A nanobody against the type III effector Maj

The starting design was a nanobody of 118 residues, modelled against a largely helical patch on the type III effector Maj, or possibly one domain of that protein. Interface scoring on computed structures, with no experiment involved, supplied every effect described here.

The target sequence was: MAAIEKQYLYTPKAFSCGKVASPADKNQGSAKLFSFAKLNKLSKDTTLQCFGRYYREDVLKNPSGADHGNIRNFMEFGWDGVSFPDGLALKEK

The starting nanobody was: QVQLVETGGGLVQPGGSLKLSCAASGSTSGINLMGWYRQAPGKQRELVATMVGNILFYSEDSVKGRFTISRDNAKNTVYLQMNSLKPEDTAVYYCNAQDKSRGGYQYWGQGTQVTVSS

Folding the sequences together gives this model.
């Protein structure tokens, strides 16, 4: 099973999701996930599911919570709300 | 259209193993993602593992080290090797595929029951 790093070059990147902005040294798990999903044209719903328990438990079961801002904003704004001003955090090798 | 057919479910004792298979047929050329969800009674459906191409993209923490997803892209088939099964793994397991050429449209199988019980 090939890992993402074997087929993609990761570079830390700033991004925003809805109203949450993340600099290149923050939230890079989300940066990788959004970059991979965007390159592979994954749906909003599939991308949300790939956050796993953070989405399913922490966000869905606590709709008034303030944690996981990138997930909560992605639910609301979808792909239209995702921006990588300096390019995606993943590039195919 | 794409059809997904799961096989390999059944009754197994704790600690046992099962291997699920899901074959995709029909207009499969745009399918880039294949994976497995499960749903236990009274619980929400959860993603177990998924692959995009030959890349493992997601694996649920509770099954890491015990479940292994693999794919035969020539046969448009995804597998789930389930080892060290526990009662909490009891669920209907659903095959899922996404077609990138159709705006990310998702296909679902009918499900196969996995029951882990003494």
């Amino acid at each position: 099973m090939a890992a993402i790093e074997k087929q993609y070059l990761y570079t830390p990147k700033a991004f925003s999701c809805g109203k949450v902005a993340s600099p290149a040294d923050k939230n890079q798990g989300s940066a990788k996930l959004f970059s991979f999903a965007k390159l592979n044209k994954l749906s909003k719903d599939t991308t949300l599911q790939c956050f796993g328990r953070y989405y399913r438990e922490d966000v869905l079961k606590n709709p008034s919570g303030a944690d996981h801002g990138n997930i909560r904003n992605f639910m609301e704004f979808g792909w239209d709300g995702v921006s990588f001003p300096d390019g995606l955090a993943l590039k195919e090798k | 259209q794409v059809q997904l057919v799961e096989t390999g479910g059944g009754l197994v004792q704790p600690g046992g193993s099962l291997k699920l298979s899901c074959a995709a047929s029909g207009s499969t050329s745009g399918i880039n993602l294949m994976g497995w969800y499960r749903q236990a009674p009274g619980k929400q459906r959860e993603l177990v593992a998924t692959m995009v191409g030959n890349i493992l993209f997601y694996s649920e923490d509770s099954v890491k080290g015990r479940f292994t997803i693999s794919r035969d892209n020539a046969k448009n088939t995804v597998y789930l090797q389930m080892n060290s099964l526990k009662p909490e793994d009891t669920a209907v397991y659903y095959c899922n595929a996404q077609d990138k050429s159709r705006g990310g449209y998702q296909y679902w199988g009918q499900g196969t029951q996995v029951t882990v019980s003494s």

Residues are numbered sequentially along each chain, without an antibody numbering scheme. The nanobody's CDR2 supplied a hydrophobic centre, where V52, I55 and F57 gathered around the target's F36, and Y58 lay against the target's C50 and G52. From CDR1, N32 hydrogen bonded to the backbone of the target's N40, and L33 touched the target's L42. In CDR3, Q98 made hydrogen bonds along the target's K41 to T46 stretch, joined by Q106 at T46. The framework took part too: Y37 and L47 rested on the target's Q49, while E46 and E60 formed salt bridges with the target's R56.

A script chose the mutations, all in the nanobody. Each variant was built on and compared with the current lead, initially the starting design.

The first variant, V52->I + F57->M, was predicted to bind much more weakly. V52 had fitted against the target's F36, N40 and L42, and F57 against its I4, L33, F36, L42 and C50. The variant had no reliable pose, so its contacts were unknown. Both replacements were hydrophobic, which suggested that shape mattered here as well as greasiness.

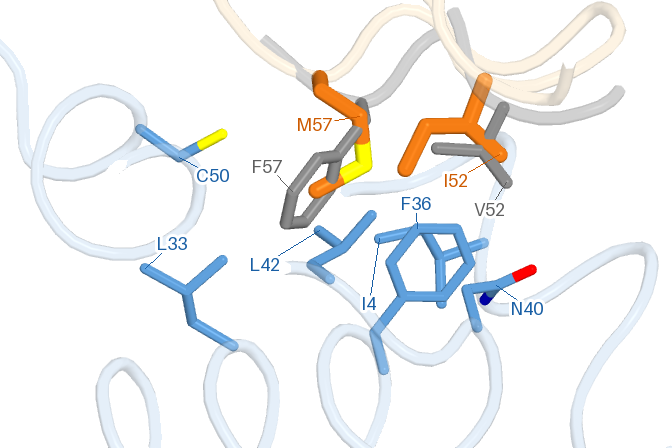
V52->I + F57->M near the target's F36, L42 and C50, with old side chains in gray, new ones in orange and target residues in blue. Each close-up shows one of several predicted models, with close polar atoms joined by dashes; the text follows the consensus of the predictions, so the two can differ.

I55->Q + L56->W came out far behind in the prediction. I55 had covered the target's A3, I4, Q7, Y8 and F36, whereas L56 only grazed I4. No dependable placement emerged. A polar amide may have suited that mostly nonpolar patch poorly, though the bulky tryptophan could also have been responsible.

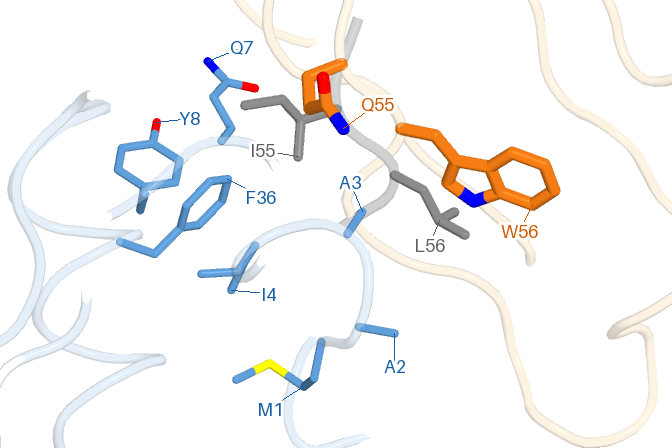
I55->Q + L56->W beside the target's I4, Q7, Y8 and F36.

With G53->R + Q98->N, predicted affinity was lower. Position 53 made no lasting contact as either residue. Q98 had hydrogen bonded to the backbone of the target's K41 and S43 and to the side chains of S43 and T46, but asparagine kept only a touch on L42, probably because it was one carbon too short. The nanobody's K100 gained contacts with the target's L39, N40 and K41, while V52 lost L42.

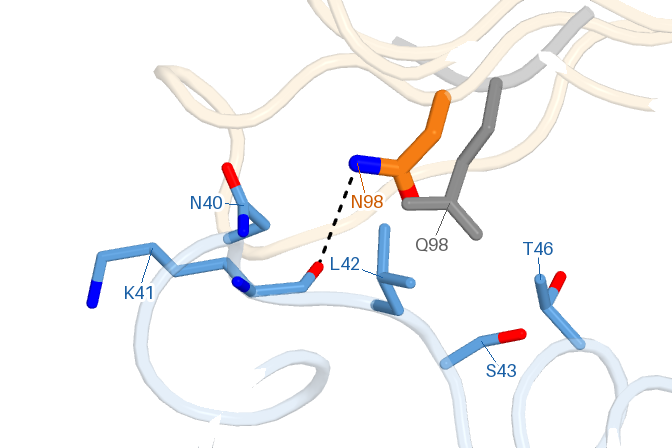
Q98->N with the target's K41, L42, S43 and T46.

T50->V + M51->Y left predicted binding about the same. T50 had just brushed the target's C50, and neither new residue held a steady contact. Elsewhere, the nanobody's Q98, K100 and Q106 gained interactions with the target's N40, K41 and S43, respectively, while some packing on its L42 and C50 was lost. The shifts seemed to balance, and the current lead stayed.

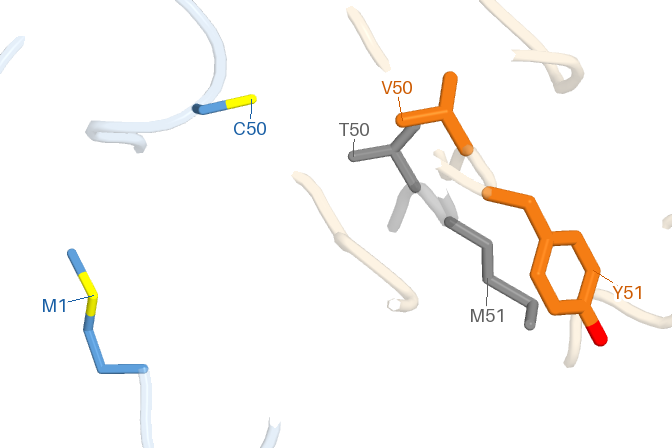
T50->V + M51->Y near the target's M1 and C50.

F57->L + Y58->L was predicted to destabilize the complex. It removed two neighbouring rings, one from the hydrophobic centre and one from the surface over the target's C50 and G52. Leucine may have been a poor substitute for the flat face of tyrosine, but without a trustworthy pose the two mutations could not be separated.

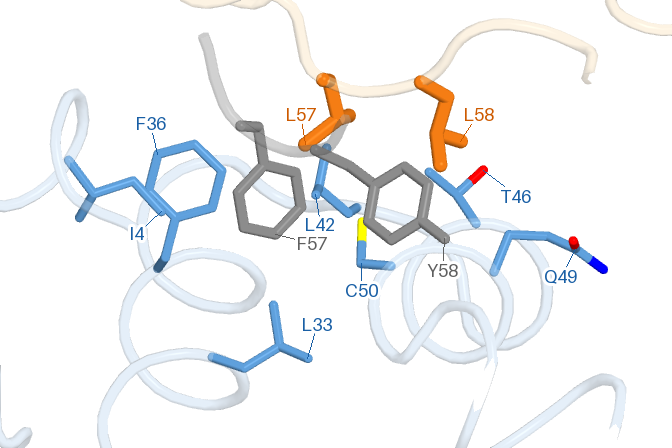
F57->L + Y58->L among the target's F36, L42, Q49 and C50.

For N32->H + Y58->S, predicted affinity was much lower. N32 had provided the hydrogen bond to the target's N40 backbone, and serine was far too small to cover what Y58 had covered. The variant could not be placed with confidence, and either loss might have contributed.

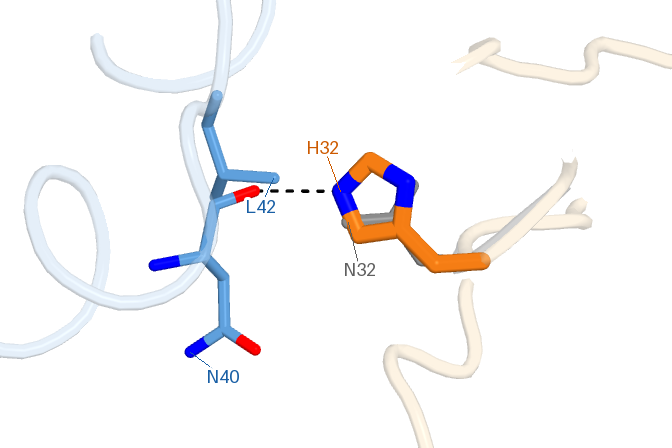
N32->H next to the target's N40 and L42.

V52->F + Q98->D fell far behind in the prediction. The pose was uncertain, but phenylalanine may have crowded the space valine occupied between the target's F36, N40 and L42. Aspartate, like asparagine, may also have lacked the reach for the hydrogen bonds of Q98.

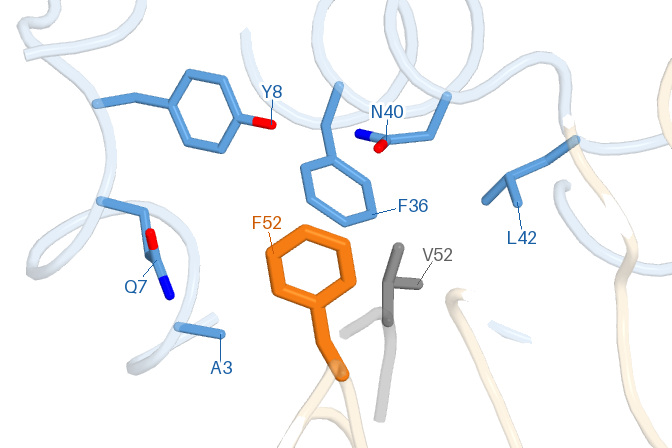
V52->F with the target's F36, N40 and L42.

The variant F57->W + Y58->K was predicted to bind more weakly. Tryptophan kept the target's I4, L33, F36 and C50 but lost L42, and lysine held neither of the tyrosine's contacts. The salt bridge from the nanobody's E60 to the target's R56 disappeared as well, despite small gains for CDR3 at the target's N40 and K41. A positive charge near that arginine may have been unwelcome, or the larger ring may have shifted the fit.

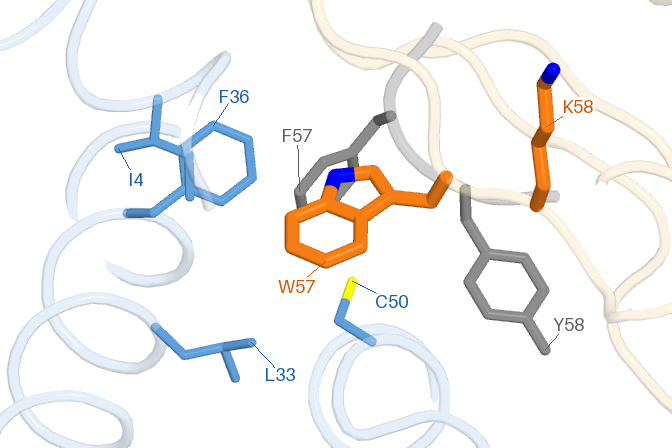
F57->W + Y58->K near the target's I4, L33, F36 and C50, with the old nanobody laid onto the new pose.

K100->R + S101->E made no real difference to predicted affinity. K100 had been at the fringe of the target's N40 and K41, and arginine settled against K41. Position 101 had no steady contact before or after. This edge of CDR3 appeared to tolerate charged substitutions, and the current lead was unchanged.

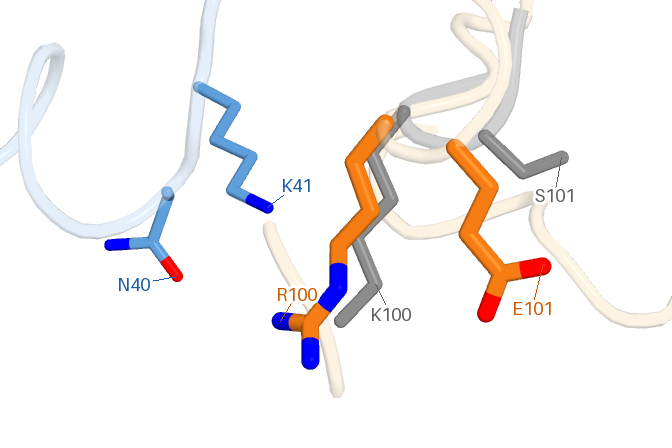
K100->R + S101->E beside the target's N40 and K41.

F57->M + K100->G was predicted to destabilize the complex severely, and it gave no convincing pose. Since K100 had contributed little contact, suspicion fell on the flexible methionine in the hydrophobic centre, now present in two poor variants. Glycine could also have loosened CDR3.

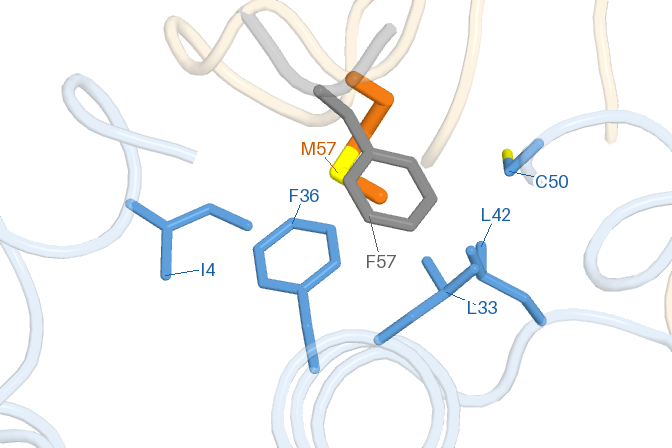
F57->M among the target's I4, L33, F36, L42 and C50.

Predicted binding was much weaker for L56->Y + F57->V. The model could not settle on a placement. Valine, short and branched close to the backbone, may have failed to reach the target's F36 and C50 as F57 had, while tyrosine added bulk near the target's N-terminus.

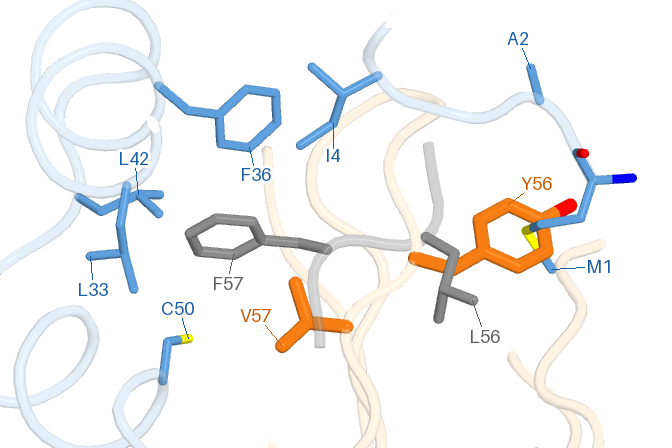
L56->Y + F57->V near the target's I4, F36 and C50, with the variant laid onto the earlier design's pose.

N54->R + F57->N also came out far behind in the prediction. N54 had held no regular contact, so the likelier cause was asparagine facing the target's nonpolar I4, L33, F36 and L42, which offered an amide little to bond with. No reliable pose was available to check this.

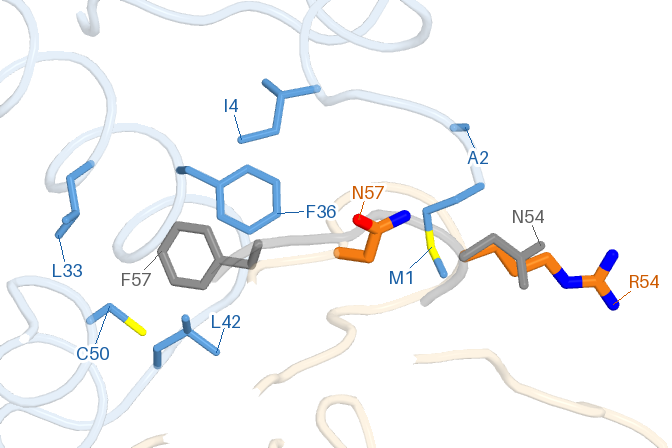
N54->R + F57->N near the target's A2, F36 and L42, with the variant laid onto the earlier design's pose.

T50->A + I55->V came out level with the current lead in the prediction and was not carried forward. Alanine gave up a faint contact with the target's C50. Valine kept the target's I4, Q7 and F36 but lost A3 and Y8, and the nanobody's Q98 traded contacts at the target's K41 and L42 for packing on T46. A smaller branched hydrophobe was apparently enough at position 55.

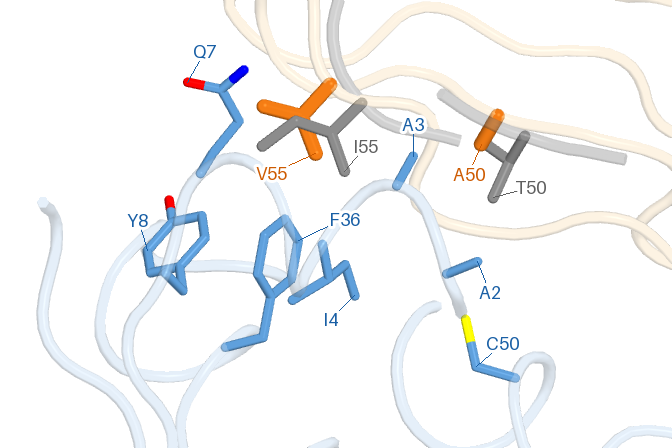
T50->A + I55->V with the target's I4, Q7, Y8, F36 and C50.

With N32->R + F57->R, predicted affinity dropped sharply. One arginine replaced the hydrogen bond partner of the target's N40, and the other put a charge where F57 had met nonpolar side chains. Burying that charge would probably be costly, although the pose was too uncertain to show it.

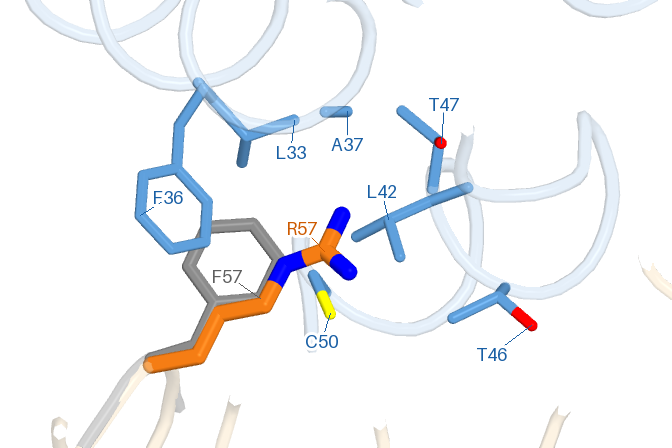
F57->R among the target's L33, F36, L42 and C50, with the variant laid onto the earlier design's pose.

L56->F + Q98->T was predicted to bind far more weakly. L56 had little contact to lose, whereas Q98 had anchored CDR3 on the target's K41, S43 and T46. Threonine was polar but perhaps too short to do the same. No credible complex was obtained.

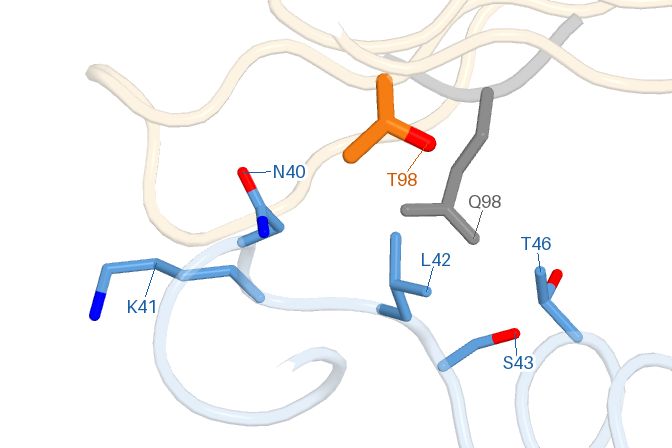
Q98->T with the target's K41, L42, S43 and T46.

L56->V + Q98->R was likewise predicted to destabilize the complex greatly, with no well-defined pose. Arginine had length to spare, but its bulky tip only donates hydrogen bonds, which may not have suited the target's S43 and T46. The valine's share of the effect was unknown.

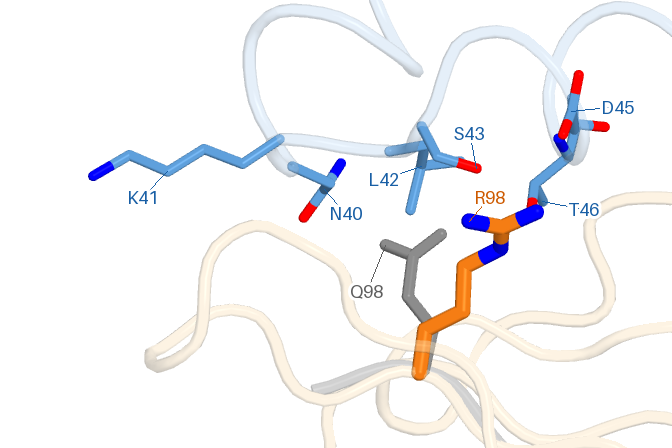
Q98->R near the target's K41, S43, D45 and T46, with the variant laid onto the earlier design's pose.

For M51->L + Q98->L, predicted affinity was far lower. M51 had no steady contact with the target. Leucine at 98 was near glutamine in size but could make no side-chain hydrogen bonds, a plausible reason why this variant also lacked a dependable pose.

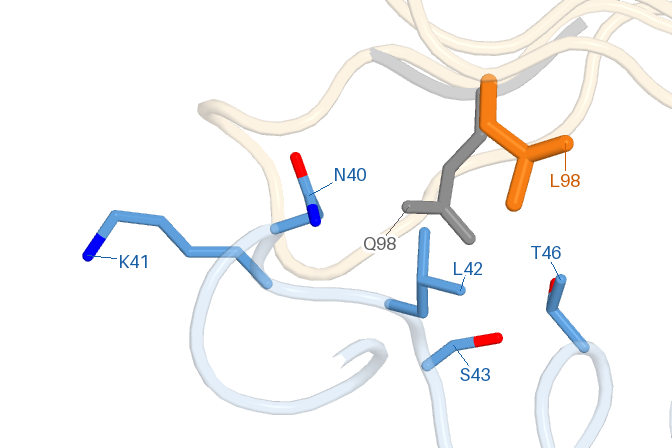
Q98->L beside the target's K41, L42, S43 and T46.

I55->V + F57->L was predicted to bind much more tightly and became the current lead. Valine again touched the target's I4, Q7 and F36, while leucine kept only F36 and C50 of the five residues F57 had met. These shorter contact lists did not explain the gain, though two smaller side chains may have let CDR2 sit more comfortably. Neither mutation had been tried alone, but the earlier setback with leucine at 57 now seemed to reflect its context, including the loss of Y58.

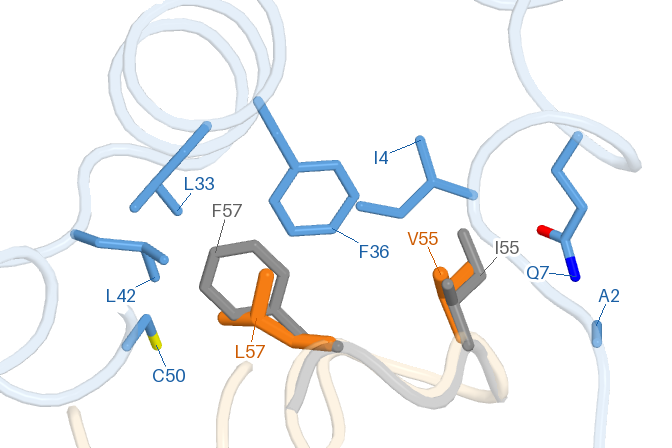
I55->V + F57->L with the target's I4, Q7, F36 and C50.

V55->I + Q98->E came out ahead of that design in the prediction and became the current lead. The restored isoleucine regained the target's Y8. In the preceding lead, Q98 had bonded to the backbone of the target's K41 and S43 and touched L42. Glutamate kept the S43 backbone bond, packed against S43 and added hydrogen bonds to the side chains of S43 and T46, while a salt bridge from the nanobody's D61 to the target's R53 was lost. A carboxylate with glutamine's reach plausibly suited those hydroxyl groups, although the isoleucine may have shared the credit.

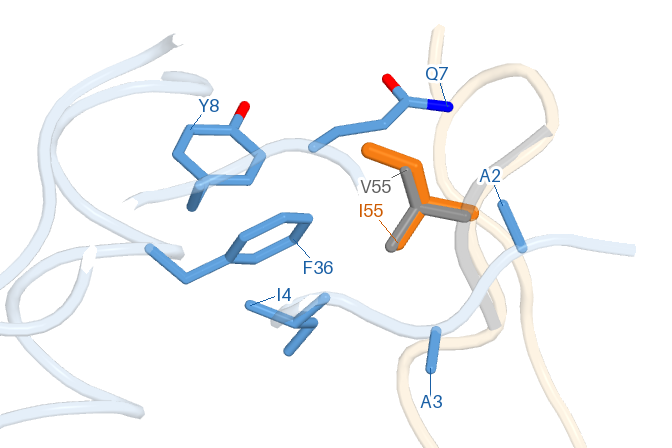
V55->I with the target's I4, Q7, Y8 and F36.

This was the best design overall, with a confidently modelled interface and predicted binding much tighter than at the start. It differed from the starting nanobody only by F57->L + Q98->E. Its model also showed the nanobody's N54 and L56 making backbone hydrogen bonds with the target's A2, and its M51, L56 and I69 touching the target's M1.

The final sequence was: QVQLVETGGGLVQPGGSLKLSCAASGSTSGINLMGWYRQAPGKQRELVATMVGNILLYSEDSVKGRFTISRDNAKNTVYLQMNSLKPEDTAVYYCNAEDKSRGGYQYWGQGTQVTVSS

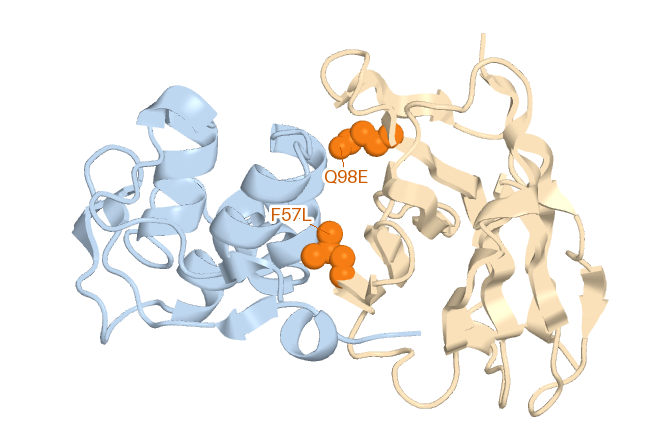
The whole final complex, with the target in pale blue, the nanobody in pale orange and side chains that differ from the start as orange spheres.

For this target, the predictions favored a compact hydrophobic CDR2 around the target's F36 and C50, with valine at 52, isoleucine or valine at 55, and leucine at 57 beside a retained Y58. At 98 they favored a polar side chain of glutamine's length, with glutamate in the best design, reaching the target's S43 and T46. That design also kept N32 on the target's N40 backbone and E46 and E60 on the target's R56, while positions 50, 51, 100 and 101 tolerated some change. Because mutations came in pairs, the warnings are inferences, but the predictions argued against extra bulk at 52 or 56, polar or charged residues at 55 or 57, methionine, valine or tryptophan at 57, replacing Y58, and short, nonpolar or positive side chains at 98.